A tryptophan marked this site on the target, an aminopeptidase from Verrucomicrobiota. It sat on a strand, where both the short strand and the first helix of a 64-residue minibinder reached it. Every structure and binding outcome we will look at was computed, not measured.

The target sequence: MNNEKMTKVKWICSAAVVMALVSSCSTTRSISDTAYAPSPVNARNCFPPHPQTRELSEFDVLGIEPNQSISEEEIVRASARAQRVALTRGNSILLVQSGAQYPDGPMISDLEKSFRVVPFTGVATQTGESYSKVLRLAAAKAGADHVVCYWGILESASEGAATKTISWVPVVNWVIPDEKQHMRIRVKMAVVDVLTGSWTVFSPEPVESQAWSTSPRREVVDQKQVEKLKAKAYEASARGLLSQAVD

The starting binder: MREPLLSVPGLLVNTPEQRALYAALLQKAYREGISPEEVPTREAFEEFARSDPLARRFREALRR

The predicted pose of the binder on its target:
């Protein structure tokens, strides 16, 4: 058997897979979606679909008016102040997962190691009032010093697809002809001081995994893999939050 | 699709200057029709961050 025959077969299969992967796409979902399903291969799911979960706006959580601008004078005055938002270990926090009625249990468990956690809904039922005030009032009534809100985004992409939506996938795997899927969860956290309304925002390192996606019946396995990846993301988020806490 | 505009590894916004610049950058993106949900790729985000003076100023504030 000569290696040129096998190499040519690999290139022919790679070309066919590349043409199929060009019709493939990436998807983005909230970690708060009630059912995680693998991305369909068809092109309609390659573009930003309608959100399955209504997320909280950063403007609403942080209390920022979207239609206003901060003047240069306000920026200069802010730079003269050296105040930071800091959590105190052992204190109570109001925990909110954007788009979820209740924060996921693994996040609660991770944070309960250092804080008293009061879960609260991340589903806004009222418009018109600043949701930041709703959260701060709820926290005050629960005896919490801070609101901790988090957003999570699950991204899935086929290895070798070359679209702007998957620029974070390593290009080195472009020539591999199989259906390797990369999954990534990114979390953003906001911490809001109940008394002052001051806030901080941070993003822990994204968590990633790779899985082979070849079967139409992989949905149960993919759901378990998503749950494992979420647990890793929550552990990283909790570590990031605790690194900012004081005793 | 929802992708926070300034979601970068190790982001921490915790000084008054950093908060003011972060809020201003979110407001600018909103006014210009650049939704965080519509900046889907790292290349598009990096181009915005390169070409926008406010985004550059914010990144400098993160390093201080």
């Amino acid at each position: 058997m000569n290696n040129e025959k096998m190499t040519k077969v690999k290139w022919i299969c790679s070309a066919a897979v590349v043409m199929a992967l060009v019709s493939s796409c990436s998807t983005t979902r909230s970690i708060s979606d009630t059912a995680y399903a693998p991305s369909p291969v068809n092109a309609r799911n390659c573009f930003p679909p309608h959100p399955q979960t209504r997320e909280l706006s950063e403007f609403d959580v942080l209390g920022i008016e979207p239609n206003q601008s901060i003047s240069e004078e306000e920026i200069v005055r802010a730079s003269a102040r050296a105040q930071r938002v800091a959590l105190t270990r052992g204190n109570s926090i109001l925990l909110v997962q954007s788009g979820a009625q209740y924060p996921d249990g693994p996040m609660i468990s991770d944070l309960e190691k250092s804080f008293r956690v009061v879960p609260f809904t991340g589903v806004a039922t009222q418009t018109g009032e600043s949701y930041s005030k709703v959260l701060r009032l709820a926290a005050a009534k629960a005896g919490a010093d801070h609101v901790v809100c988090y957003w999570g985004i699950l991204e899935s992409a086929s290895e070798g697809a070359a679209t702007k939506t998957i620029s974070w996938v390593p290009v080195v795997n472009w020539v591999i002809p199989d259906e390797k899927q990369h999954m990534r969860i990114r979390v953003k956290m906001a911490v809001v001081d109940v008394l002052t309304g001051s806030w901080t925002v941070f993003s822990p390192e994204p968590v990633e995994s790779q899985a082979w996606s070849t079967s139409p019946r992989r949905e149960v396995v993919d759901q378990k893999q998503v749950e494992k990846l979420k647990a890793k993301a929550y552990e990283a988020s909790a570590r990031g939050l605790l690194s900012q806490a004081v005793d | 699709m929802r992708e926070p505009l300034l979601s970068v590894p190790g982001l921490l916004v915790n000084t008054p200057e950093q908060r003011a610049l972060y809020a201003a950058l979110l407001q600018k993106a909103y006014r210009e029709g650049i939704s965080p949900e519509e900046v889907p790729t790292r290349e598009a985000f990096e181009e915005f961050a390169r070409s926008d003076p406010l985004a550059r100023r914010f990144r400098e504030a993160l390093r201080r």

That tryptophan was the target's Trp199. Each variant was built on the best design so far, the current lead, and compared with it.

## L11M+V13N

We began on the binder's strand. Leu11 made a backbone hydrogen bond with the target's Ser203, while Val13 bonded through its backbone to Thr200 and Val201 and leaned against Trp199 and Val201. With L11M+V13N, predicted affinity worsened.

The binder shifted, and Met11 lost the Ser203 bond. Asn13 kept its backbone bonds but lost valine's nonpolar contacts. Either swap could have been responsible.

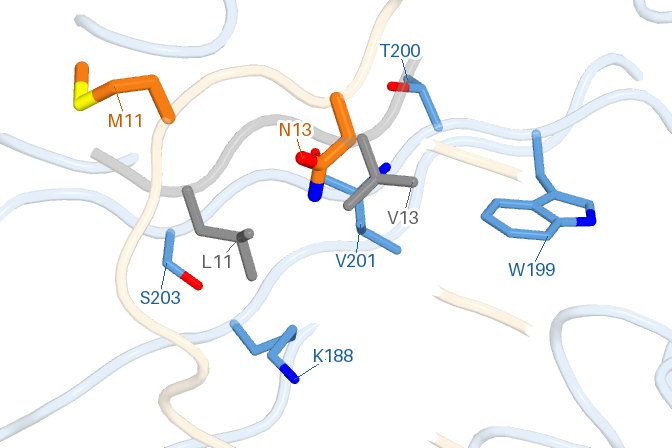
L11M+V13N near the target's Trp199, Val201 and Ser203, with old side chains in gray, new ones in orange and target residues in blue. These views use one predicted model apiece and draw its polar contacts as dashes; some don't hold up in repeat predictions, and the text doesn't count them.

## L12A

Between those positions, the binder's Leu12 rested on the target's Phe202. The L12A variant's predicted binding paralleled the current lead's.

Alanine only grazed Val201 and Phe202, and the binder moved. The leucine side chain apparently contributed little.

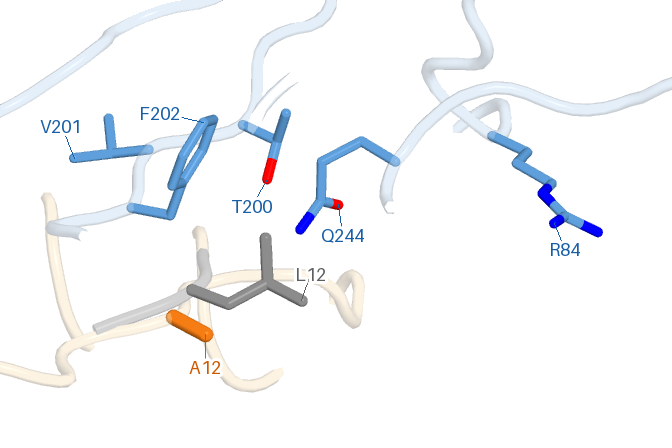
L12A beside the target's Val201 and Phe202.

## A23R

In the binder's first helix, Ala23 touched the target's Ile64. The A23R variant's modelled grip was about as tight as before.

Arginine reached Ile70 as well as Ile64, with some repositioning of the binder. There seemed to be room for a long side chain, but no reward for it.

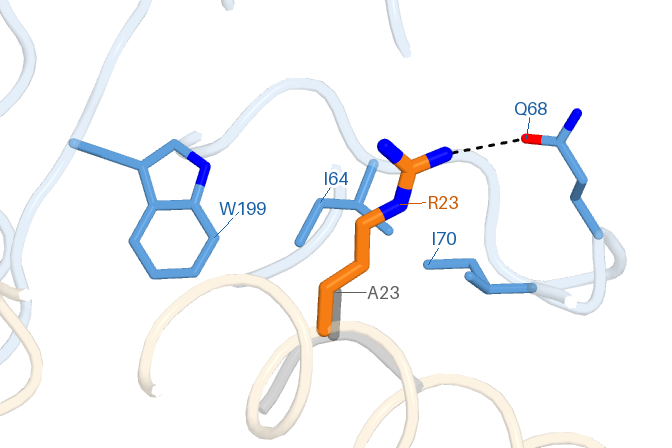
A23R with the target's Ile64 and Ile70.

## V13E+Y30E

This variant replaced the binder's Val13, against the target's Trp199 and Val201, and its Tyr30, against Phe59 and Pro66. Predicted engagement waned sharply.

No reliable bound arrangement emerged. Putting negative charges against two nonpolar patches was plausibly costly, though the cost could not be divided between them.

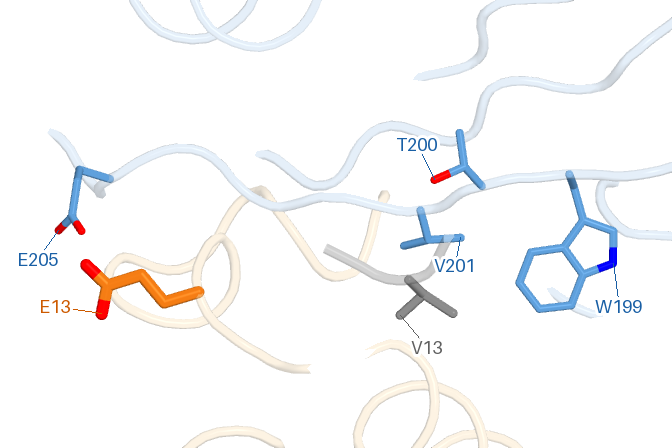
V13E laid onto the earlier design's pose, near the target's Trp199 and Val201.

## R57N

In the binder's third helix, Arg57 formed a salt bridge with the target's Glu72. For R57N, binding was expected to persist essentially unchanged.

Asparagine found no lasting partner, and the binder's Leu21 lost touch with the target's Ile75. The bridge looked dispensable, as charge pairs often are when water competes for them.

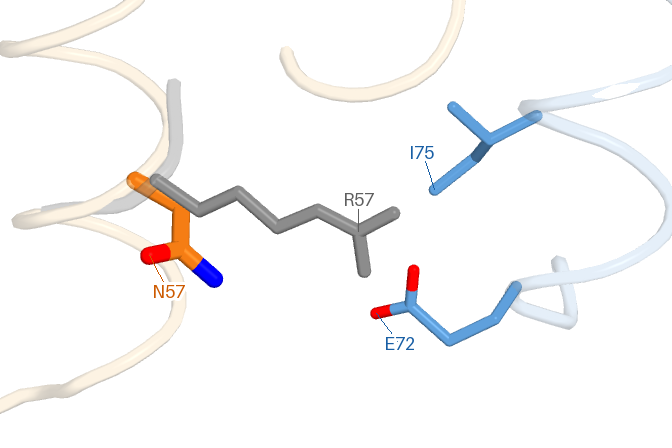
R57N near the target's Glu72 and Ile75.

## Q27E+Y30S

The binder's Gln27 lay along a target loop, touching Ile64, Pro66 and Gln68 and hydrogen bonding to the backbone of Glu65 and Gln68. Tyr30 covered the target's Phe59 and Pro66. With Q27E+Y30S, predicted affinity worsened greatly.

The binder could not be placed with confidence. Glutamate cannot donate hydrogen bonds to backbone carbonyls, and serine cannot cover what a ring covers, so either loss might have mattered.

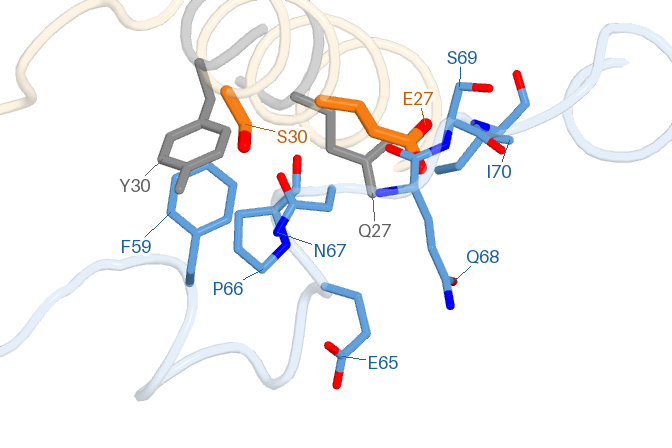
Q27E+Y30S laid onto the earlier design's pose, by the target's Phe59, Glu65, Pro66 and Gln68.

## Q27W

Here the binder's Gln27, with its hold on the target's Ile64, Glu65, Pro66 and Gln68, was changed alone. The Q27W variant's predicted binding fell far short of the current lead's.

Tryptophan touched the target's Phe59 instead, and the loop bonds vanished. The binder shifted, its Leu12 leaving the target's Phe202 and its Ala20 and Leu21 leaving Ile75. The loop seemed to need a slender hydrogen bond donor.

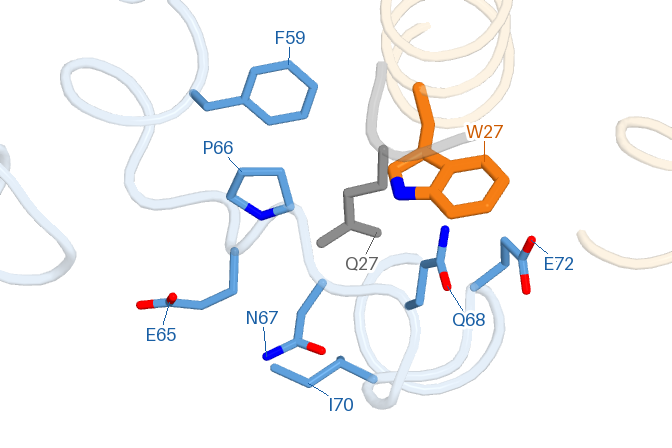
Q27W with the target's Phe59, Glu65, Pro66 and Gln68.

## R57Y

We returned to the binder's Arg57, the salt bridge partner of the target's Glu72. The R57Y variant's modelled grip was looser than before.

Tyrosine lay against Glu72, and the binder's Leu12 lost the target's Phe202. Since asparagine had given up the bridge harmlessly, the bulky ring was the likelier problem.

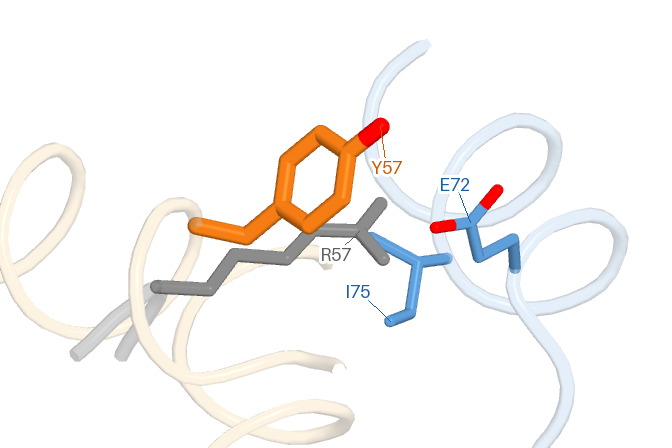
R57Y beside the target's Glu72 and Ile75.

## M1I+Q27R

The binder's Met1 touched the target's Thr28, and Gln27 held the loop from Ile64 to Gln68. Predicted engagement by M1I+Q27R intensified, and this variant became the current lead.

Ile1 made no consistent contact. Arg27 lost the bond to the target's Gln68 backbone but kept the one to Glu65, preserved the loop packing and added Ile70. A long, flexible donor plausibly suited this loop, although neither swap was tested alone.

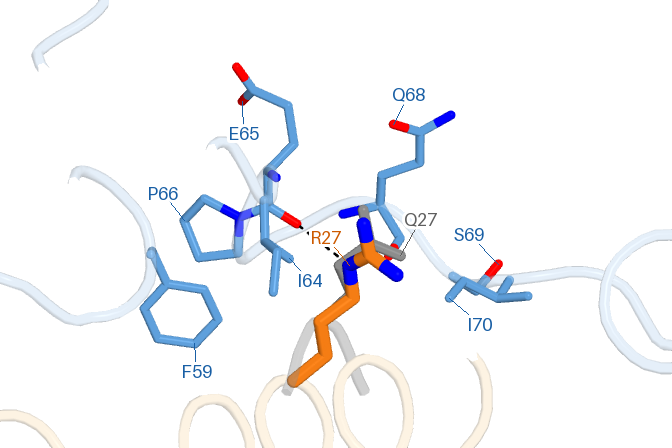
Q27R along the target's Ile64, Glu65, Pro66, Gln68 and Ile70.

## A23S

On the new lead, the binder's Ala23 still touched the target's Ile64. For A23S, binding was expected to stay much the same.

Serine kept that contact, while the binder's Pro16 lost the target's Arg81. Together with the earlier arginine, this suggested a forgiving position.

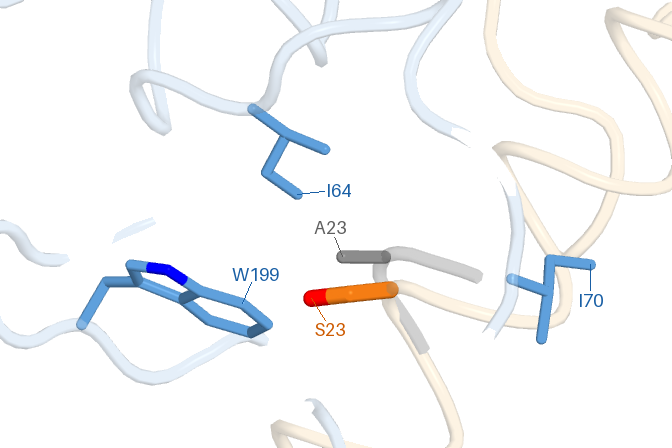
A23S near the target's Ile64 and Trp199.

## E3T+L26F

The binder's Glu3 had no stable partner in the current lead, while Leu26 nestled against the target's Glu58 and Phe59. With E3T+L26F, predicted affinity worsened substantially.

Thr3 was also unengaged, and Phe26 touched the same residues as leucine. The contacts did not explain the drop or single out either swap.

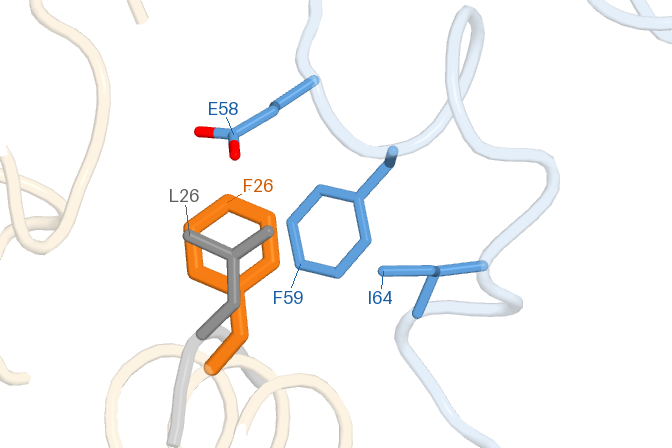
L26F against the target's Glu58 and Phe59.

## V13W

By now the binder's Val13 held the target's Thr200 and Val201 through backbone bonds alone. The V13W variant's predicted binding badly underperformed the current lead's.

Tryptophan kept those bonds and touched Val201, and the binder's Pro9 and Asn14 picked up the target's Glu205 and Val85, respectively. But the binder's Leu11 lost its backbone bond to Ser203. The large ring probably disturbed the strand pairing, in a place that seemed to suit compact valine.

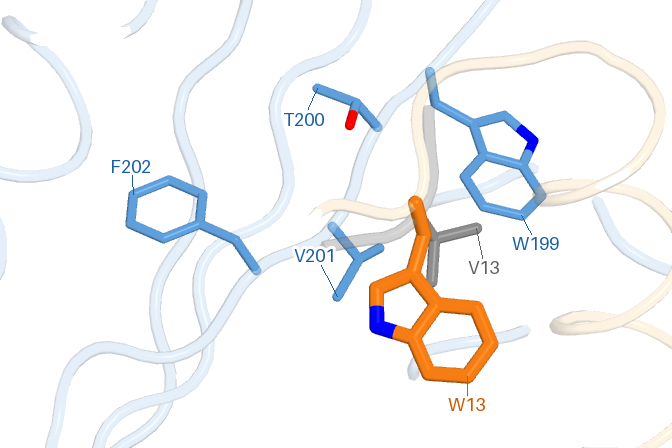
V13W by the target's Trp199, Thr200 and Val201.

## R19L+P40V

The binder's Arg19 lay against the target's Trp199 and hydrogen bonded to its backbone, while Pro40 made a backbone bond to the target's Arg184. The R19L+P40V variant's modelled grip was far looser than before.

No dependable complex was predicted. Leucine's side chain cannot hydrogen bond, and removing proline may have loosened a binder loop. Either could account for the result.

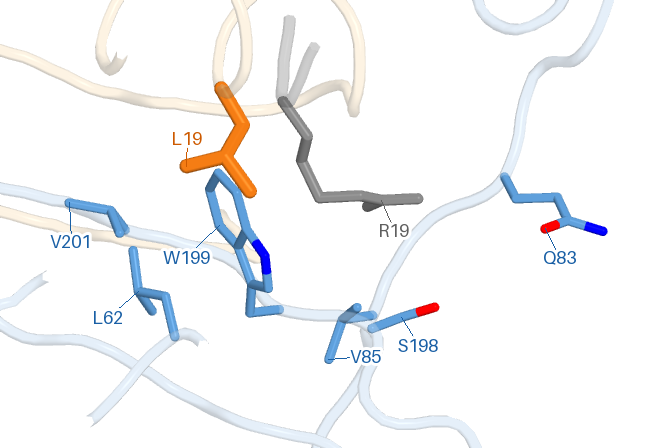
R19L laid onto the earlier design's pose, near the target's Gln83 and Trp199.

## E3R+R19Y

This variant changed the binder's unengaged Glu3 along with Arg19, the partner of the target's Trp199. Predicted engagement waned steeply.

Arg3 found no partner. Tyr19 touched the target's Ala82, Trp199 and Thr200 but made no hydrogen bond to Trp199. The binder's Asn14 lost the target's Arg84 and Val85, and Pro16 lost Arg81. The missing Trp199 bond was a reasonable suspect, though both variants that changed Glu3 had now fared poorly.

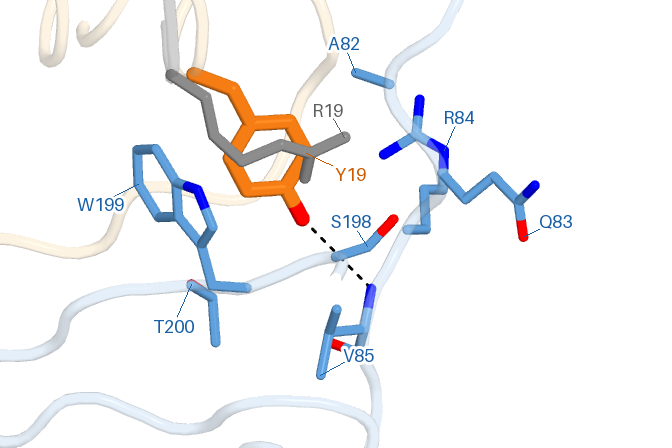
R19Y among the target's Ala82, Trp199 and Thr200.

## E17H

In the binder's first helix, Glu17 rested against the target's Ser79. For E17H, binding was expected to deteriorate.

Histidine touched the same serine, so the contacts offered no explanation. Glutamate may simply have supported the start of the helix better.

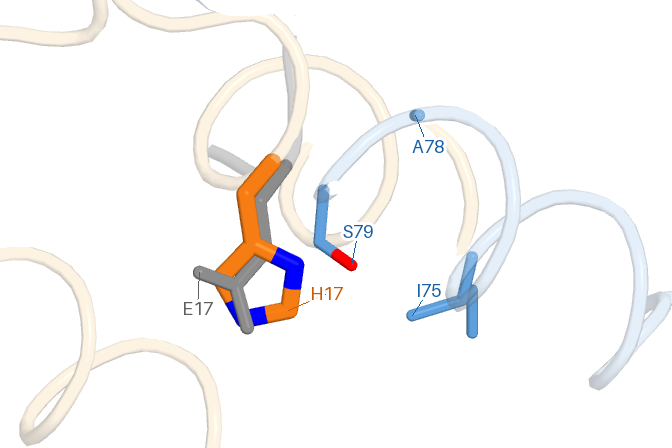
E17H beside the target's Ser79.

## S7W

In the binder's opening loop, Ser7 hydrogen bonded to the target's Arg186. With S7W, predicted affinity improved, and the variant became the current lead.

Tryptophan gave up that bond and spread across the target's Trp151, Gly152, Ile153, Arg186, Val187 and Lys188. The ring likely covered a surface that serine was too small to use, including the nonpolar stems of the arginine and lysine.

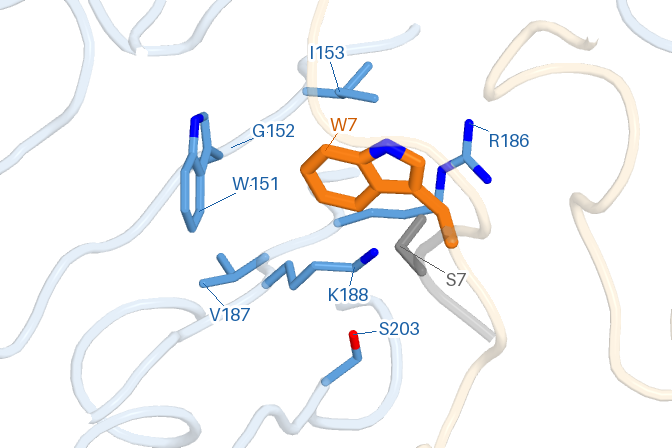
S7W over the target's Trp151, Gly152, Ile153, Arg186, Val187 and Lys188.

## R19Q

In this lead, the binder's Arg19 touched the target's Trp199 and bonded to the backbone of both Gln83 and Trp199. The R19Q variant's predicted binding outperformed the current lead's, and the swap was kept.

Glutamine preserved those interactions and added Ala82. The binder's Ala20 gained the target's Ala78 and Ser79, and Ala24 gained Ile75, while Asn14 lost Val85 and Thr200 and Arg27 lost Ile64. Unlike leucine or tyrosine, glutamine retained the backbone bonds, and its shorter reach perhaps let the helix settle closer.

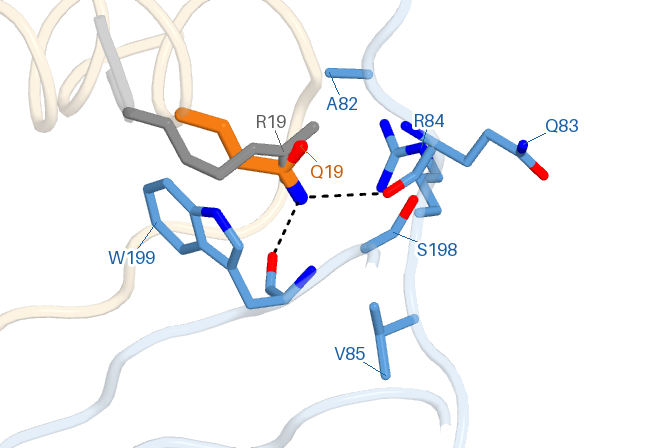
R19Q with the target's Ala82, Gln83 and Trp199.

## What the target wanted

That variant was the best overall, carrying M1I+S7W+R19Q+Q27R. It was predicted to bind far better than the starting design, with a confidently modelled interface.

The final binder: IREPLLWVPGLLVNTPEQQALYAALLRKAYREGISPEEVPTREAFEEFARSDPLARRFREALRR

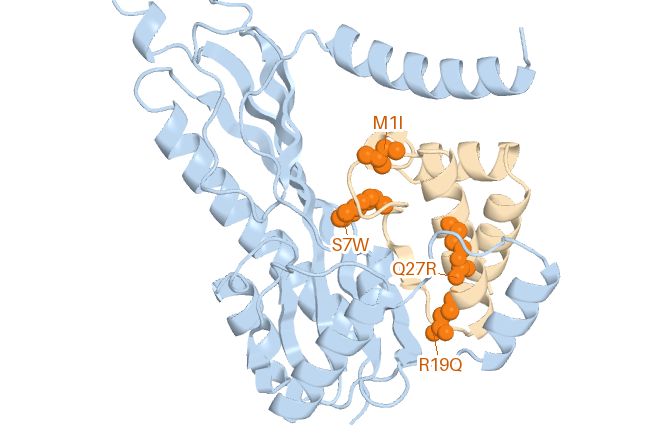
The whole final complex, with the target in pale blue, the binder in pale orange and side chains that differ from the start as orange spheres.

The predictions favored a binder strand, from Gly10 to Val13, paired by its backbone with the target's Thr200, Val201 and Ser203, with compact valine at position 13. They also favored a large aromatic ring at binder position 7, over the target's Trp151, Ile153 and Lys188.

Along the binder's first helix, they favored flexible hydrogen bond donors aimed at target backbone: glutamine at 19 for Gln83 and Trp199, and arginine or glutamine at 27 for the loop around Glu65. The binder's Leu26 and Tyr30 covered the target's Phe59 and looked worth keeping, though they were changed only in paired swaps. Its Tyr22 bonded to the target's Glu58 and Lys188 but was never tested.

Binder positions 12 and 23 tolerated the swaps tried, and the salt bridge from 57 appeared optional. The predictions argued against tryptophan at 13 or 27, tyrosine at 57 and histidine at 17. Less directly, they argued against polar side chains at 13, acid at 27, and losing the hydrogen bonds at 19 or the ring at 30.